# Fitting an antibody Fv around a tryptophan on a CSD domain-containing protein

The most distinctive residue at this site is a loop tryptophan, which sits between the antibody's heavy chain (HC) and light chain (LC). It belongs to the target, a CSD domain-containing protein from unclassified Candidatus Omnitrophota.

Target sequence: MQVGTISKIFHDGEYGKITTRNGQEAHFHKGCLWNTEFEELKEGQGVEFEIQPSYKGHLAFQIRLYIEEIGI

Starting Fv: VH: QVQLQESGPGLVKPSETLSLTCSVSGASINDYHWIWIRQPAGKGLEWIGRFYYDEIINYNPSLRSRVTMSVDTSKNQFSLKLTSVTAADTAVYYCARVVYDKAVGGNYLYWGQGTLVTVSS VL: DIQMTQSPATLSASVGDRVSITCRASQSVRSYLAWYQQKPGKAPKLLIYKASTLASGVPSRFSGSGSGSEFTLTISSLQPDDFAIYYCQQLLNPSITFGQGTKVEIK

Backbone model:
Amino acid sequence: MQVGTISKIFHDGEYGKITTRNGQEAHFHKGCLWNTEFEELKEGQGVEFEIQPSYKGHLAFQIRLYIEEIGI
Amino acid sequence: QVQLQESGPGLVKPSETLSLTCSVSGASINDYHWIWIRQPAGKGLEWIGRFYYDEIINYNPSLRSRVTMSVDTSKNQFSLKLTSVTAADTAVYYCARVVYDKAVGGNYLYWGQGTLVTVSS
Amino acid sequence: DIQMTQSPATLSASVGDRVSITCRASQSVRSYLAWYQQKPGKAPKLLIYKASTLASGVPSRFSGSGSGSEFTLTISSLQPDDFAIYYCQQLLNPSITFGQGTKVEIK
Repeated sequence: MQVGTISKIFHDGEYGKITTRNGQEAHFHKGCLWNTEFEELKEGQGVEFEIQPSYKGHLAFQIRLYIEEIGI
Repeated sequence: QVQLQESGPGLVKPSETLSLTCSVSGASINDYHWIWIRQPAGKGLEWIGRFYYDEIINYNPSLRSRVTMSVDTSKNQFSLKLTSVTAADTAVYYCARVVYDKAVGGNYLYWGQGTLVTVSS
Repeated sequence: DIQMTQSPATLSASVGDRVSITCRASQSVRSYLAWYQQKPGKAPKLLIYKASTLASGVPSRFSGSGSGSEFTLTISSLQPDDFAIYYCQQLLNPSITFGQGTKVEIK
């Protein structure tokens, strides 16, 4: 399980990109979402997810909205 | 409006492969997360595996070495194979889909009717 | 994985009784909790999701409460149709887990 931020949303194609805390990029499509829908997403949103390799680099999946409740 | 129907042989011999198919009507199989769950007689519910659009597959670790799930989008069906079965694999097998209700922000399972598979010599 | 523990395992009650079933999660599931009713030979039927939202067509005598790691299903006045097994299920994590079930049987 990793944490990152939605960096881009491509509404016409129903896919997007996440920047991980390490600064790496992962991609996702609407099927990678859990407990939310694509239309609810906004750039800058925090997310939790898993990563697996794909032919396009890294696929983020099991993506859930992340709400940081603790500062440190 | 979305309907799920499990099908497959009701009897499987020990050491053979259990194969089941879930036929979906009223929605495209590409639109949901799909699940197999089983329930031995008089026992609780056990999640087997989940997938979405043939790219994301997650199996119960206790079954991972014996389980394969697949999808046939042209037939709007998804399938389960469980290898090397024993009497312990006798159960009612359910297919299900995850429903997300965005007005509530909640999810739940929509279940098929289930099909009994008996593993017996 | 998130373990779900129900209590009691068996509940004996009479028609008209108020009954409650508790579901405890090993870690917070926030409100991503569903309750199902299952009768012999039938698939589970949805009663409640998102901890407290009553599913369509479910009688109002059923209610759900709780959040985080402890949840309760309540039947305010037990009816003959309510003798069944009840399961809770967490849906915060995609590794779906169920409670072990609570059998509600006639006293």

All structures and binding changes here come from computer modelling, not measurement. Numbering runs sequentially along each chain rather than following an antibody scheme. Each substitution is made on the working design, meaning the best so far, and compared with it.

## Design 1: LC L92Y

Following LC L92Y, the Fv is predicted to bind about as tightly as the starting design. In CDR-L3, the leucine hydrogen-bonds through its backbone to target W34. Tyrosine gives that up, but hydrogen-bonds to target E48 and packs against target R64. The exchange looks roughly even, and leucine stays.

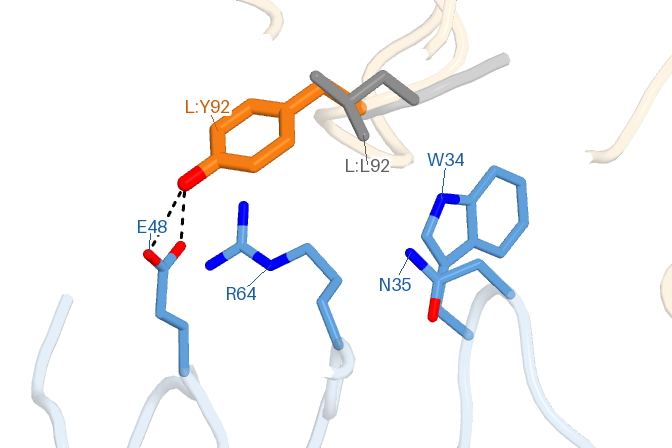
LC L92Y near target W34, N35, E48 and R64, with the old side chain gray, the new one orange and target residues blue. The close-ups each come from a single predicted structure, whose polar contacts are dashed; the discussion ignores those that don't recur across predictions.

## Design 2: HC Y100E

The HC Y100E mutant is expected to bind far less avidly than the working design. This CDR-H3 tyrosine lies along target N35, T36, E37 and E40, and hydrogen-bonds to E40. With glutamate, the model finds no reliable binding arrangement. Losing the ring while putting a negative charge beside acidic residues is a plausible cause.

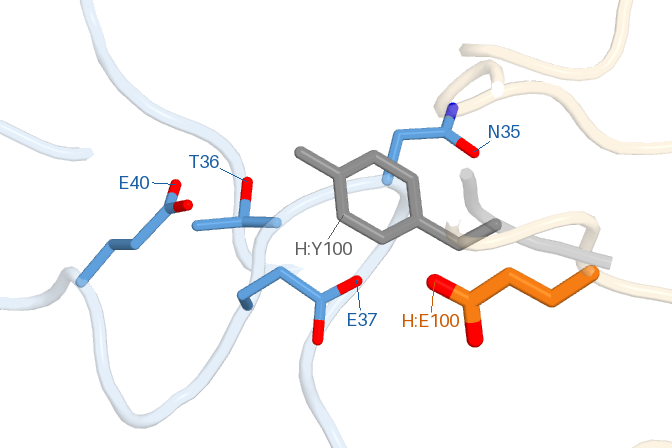
HC Y100E with target N35, T36, E37 and E40.

## Design 3: LC L92R

As a variant of the working design, LC L92R is predicted to be about equally effective. Arginine keeps the backbone hydrogen bond to target W34 and adds a salt bridge to target E48. The contacts don't explain why that brings no gain, so leucine stays again.

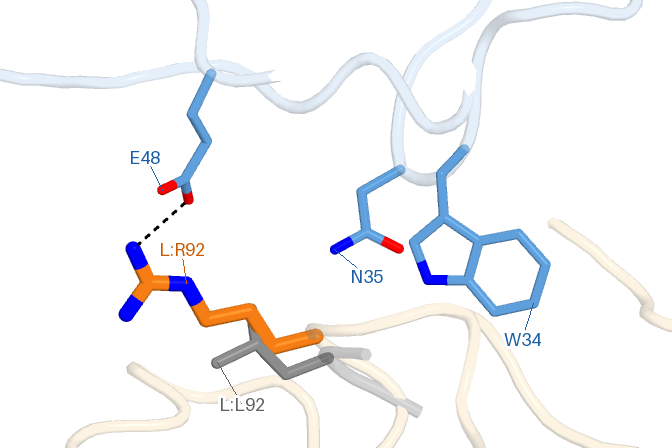
LC L92R beside target W34, N35 and E48.

## Design 4: HC G105K

With HC G105K, the model predicts tighter binding. The CDR-H3 glycine has no consistent contact with the target, whereas lysine forms a salt bridge to target E40. A long, positive side chain probably suits this acidic edge of the site. This becomes the working design.

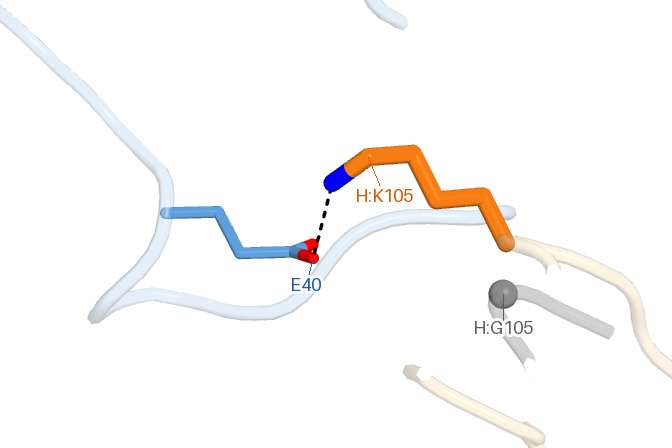
HC G105K and target E40.

## Design 5: HC N58E

The HC N58E mutant is computed to bind more avidly than the working design. The CDR-H2 asparagine only grazes target F61 and Q62. Glutamate, one carbon longer, packs against both and hydrogen-bonds to Q62, so reach may be what helps.

Elsewhere, HC N107 gains a backbone hydrogen bond to target N35, while HC E55 loses its hydrogen bond and packing with target H29. The working design now carries HC G105K + HC N58E.

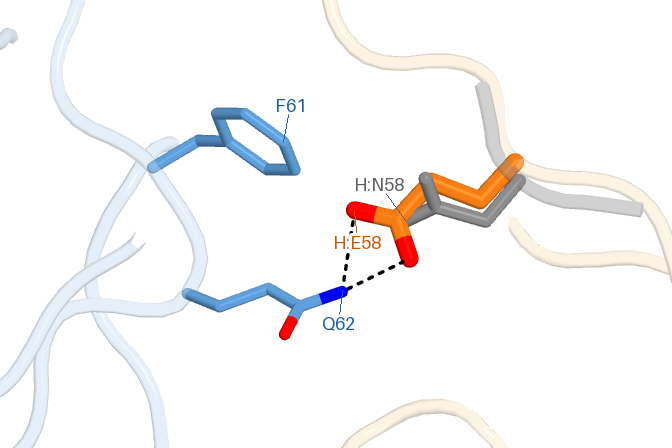
HC N58E against target F61 and Q62.

## Design 6: HC Y100L

HC Y100L is modelled as a much weaker binder than the working design. Tyrosine's contacts along the target's N35 to E40 stretch give way to a complex the model cannot place with confidence. Leucine adds no charge, so repulsion cannot be the whole story at this position. The flat ring and its hydroxyl probably matter in themselves.

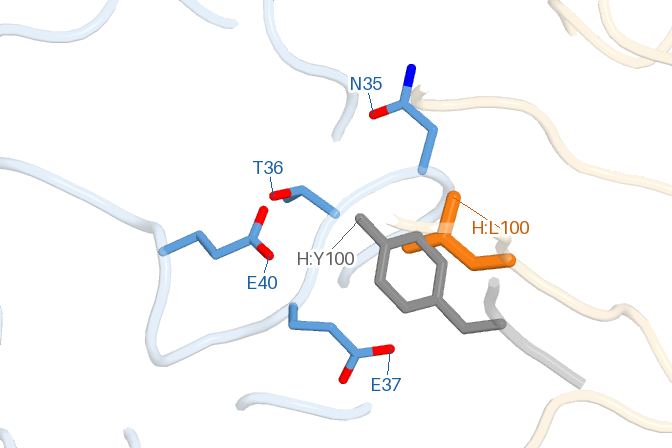
HC Y100L alongside target N35, T36, E37 and E40.

## Design 7: HC Y52E

After HC Y52E, predicted binding is far weaker. The CDR-H2 tyrosine rests on target H29, K30 and G31. Glutamate instead lies against target C32, F61 and Q62, hydrogen-bonding to the Q62 backbone.

HC D31 gains a salt bridge to target K30, but HC E58 leaves target F61, and LC R30 loses its hydrogen bond to the target L65 backbone. The ring may be needed to hold the Fv in register.

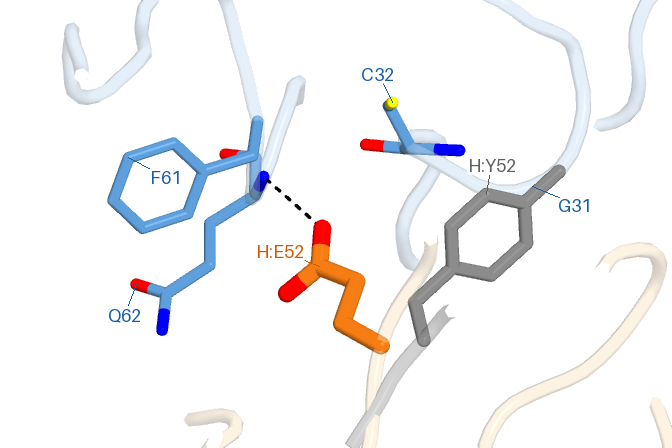
HC Y52E with target G31, C32, F61 and Q62, the old binder laid onto the new pose.

## Design 8: HC I56H

The HC I56H mutant should, by the model, bind far less avidly. In the working design, this CDR-H2 isoleucine packs on target H29, whereas histidine contacts target F61. HC E55 regains its hydrogen bond to H29, but HC E58 loses F61 and HC N107 loses packing and a backbone hydrogen bond with target N35. The more polar ring may be crowding its neighbour E58 away from F61.

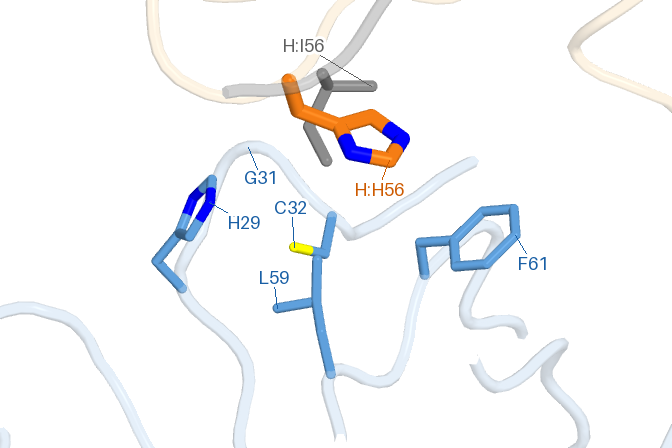
HC I56H among target H29, G31, C32, L59 and F61.

## Design 9: HC Y52L

As a variant of the working design, HC Y52L is a much weaker predicted binder. Leucine keeps target G31 and picks up F61, but gives up H29 and K30. HC Y53 now touches target H29, while the HC E58 contact with F61 and the HC N107 packing on target N35 disappear. Neither an acidic nor an aliphatic replacement works here, which points to tyrosine's broad aromatic face.

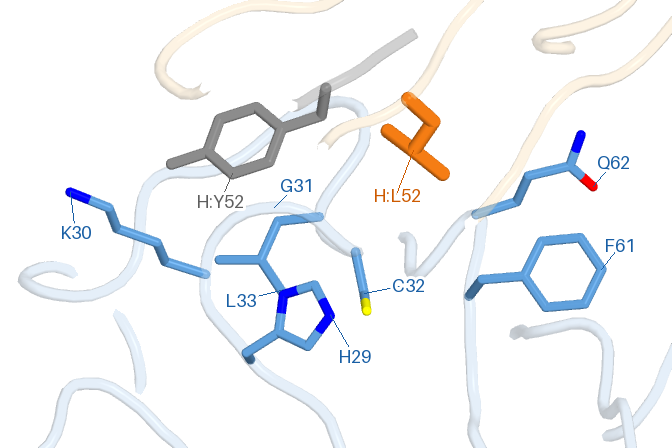
HC Y52L with target H29 through L33, F61 and Q62.

## Design 10: LC P94N

Following LC P94N, the Fv is expected to bind much less tightly. This CDR-L3 proline packs against target W34 and Q62, and asparagine yields no dependable pose. Proline likely supplies both a nonpolar surface for the tryptophan and stiffness for the loop, which a flexible amide would not.

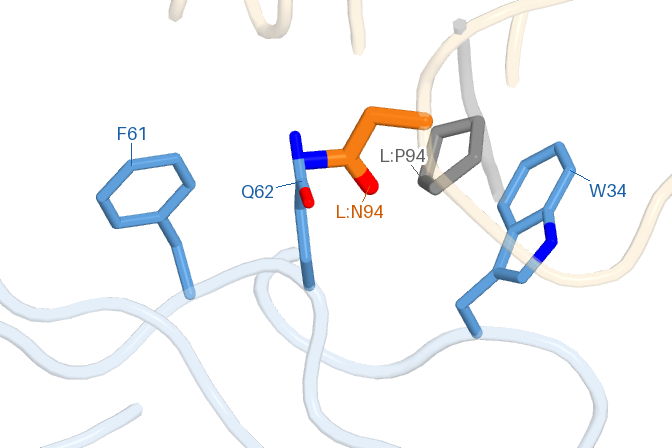
LC P94N near target W34, F61 and Q62, the variant laid onto the earlier design's pose.

## Design 11: LC R30T

The LC R30T mutant is predicted to bind far less avidly. Although close to the like-charged target R64, this CDR-L1 arginine forms a salt bridge with target E48 and a hydrogen bond to the target L65 backbone. Threonine, short and neutral, makes no lasting contact, and HC E58 and N107 lose contacts too. Arginine's reach and charge seem to anchor this side.

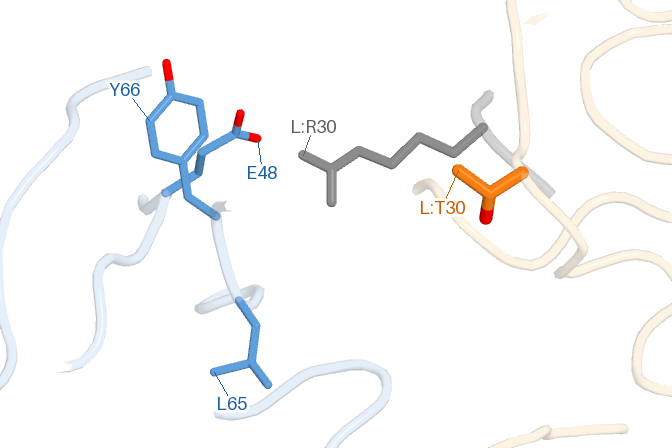
LC R30T with target E48, L65 and Y66.

## Design 12: HC K105H

Relative to the working design, HC K105H is a weaker binder in the model. The lysine's salt bridge to target E40 goes, and histidine only brushes target N35 and E40. HC E55 recovers its hydrogen bond to target H29, which apparently does not compensate. As with glycine, a shorter, mostly uncharged residue seems to offer less, so lysine stays.

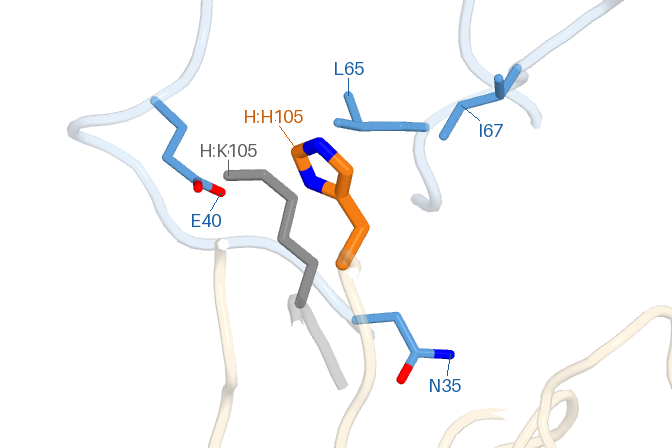
HC K105H near target N35, E40, L65 and I67.

## Design 13: HC Y100R

With HC Y100R, computed binding is far weaker. Arginine packs on target N35 and E37, hydrogen-bonds to the N35 backbone and forms a salt bridge with E37. However, it gives up tyrosine's contacts with target T36 and E40, and HC N107 no longer packs on N35. Complementary charge apparently cannot replace the ring's fit.

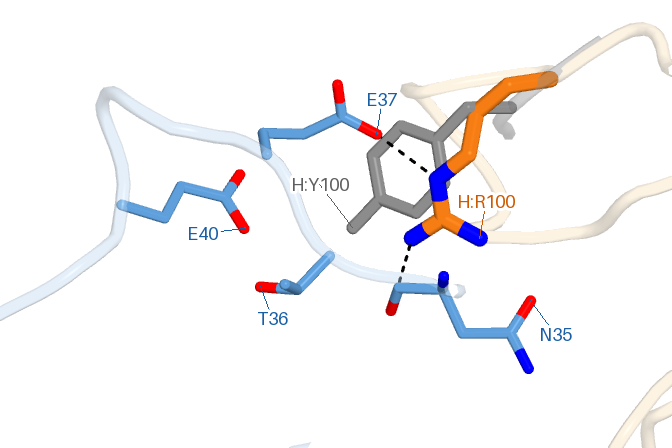
HC Y100R against target N35, T36, E37 and E40.

## Design 14: HC Y100M

The HC Y100M mutant is expected to bind much less avidly, and the model settles on no trustworthy pose. Methionine is long and nonpolar, but lacks tyrosine's flat face and the hydroxyl available to target E40. That fits the other replacements here, none of which is aromatic.

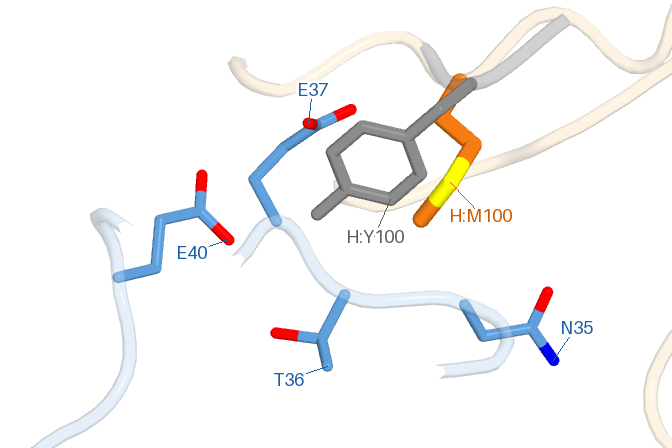
HC Y100M beside target N35, T36, E37 and E40.

## Design 15: LC L92N

As a variant of the working design, LC L92N is a stronger predicted binder. In this background, leucine packs on target R64 and makes backbone hydrogen bonds to W34 and R64. Asparagine only skims target W34, N35 and R64, and LC N93 loses its hydrogen bond to R64. The contacts don't explain the gain, but the substitution is carried forward.

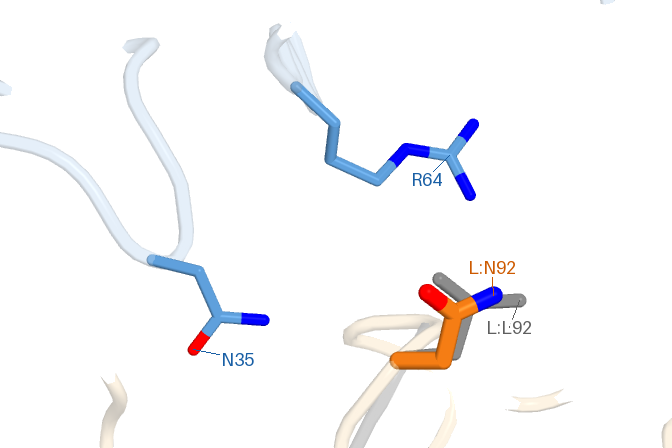
LC L92N with target N35 and R64.

## The best design

The overall best is HC G105K + HC N58E + LC L92N. It has a confidently modelled interface and is predicted to bind far better than the start.

Final Fv: VH: QVQLQESGPGLVKPSETLSLTCSVSGASINDYHWIWIRQPAGKGLEWIGRFYYDEIIEYNPSLRSRVTMSVDTSKNQFSLKLTSVTAADTAVYYCARVVYDKAVKGNYLYWGQGTLVTVSS VL: DIQMTQSPATLSASVGDRVSITCRASQSVRSYLAWYQQKPGKAPKLLIYKASTLASGVPSRFSGSGSGSEFTLTISSLQPDDFAIYYCQQLNNPSITFGQGTKVEIK

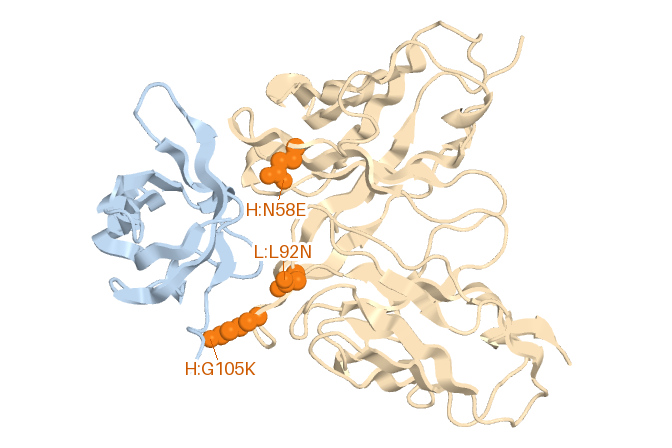
The whole final complex, with the target pale blue, the binder pale orange and side chains that differ from the start as orange spheres.

## What this target wants

The predictions favor surrounding target W34 with HC R50, HC V98 and LC P94, while the LC L91 backbone and HC N107 hydrogen-bond to that target loop. They favor tyrosine at HC 100 along the N35 to E40 stretch, tyrosine at HC 52 over H29 and G31, and isoleucine at HC 56.

Around the edges, they favor long, charged side chains: arginine at LC 30 for target E48, glutamate at HC 58 for target F61 and Q62, and lysine at HC 105. That lysine's salt bridge to E40 is not a steady feature of the final model, where HC K102 pairs with target E37, so its exact role is uncertain. LC 92 tolerates variety and does best with asparagine, though tyrosine and arginine were tried on an earlier background.

The predictions argue against nonaromatic replacements for either tyrosine, histidine at HC 56 or 105, and giving up LC P94 or LC R30. They also caution against trusting a new salt bridge alone, especially when it costs existing packing.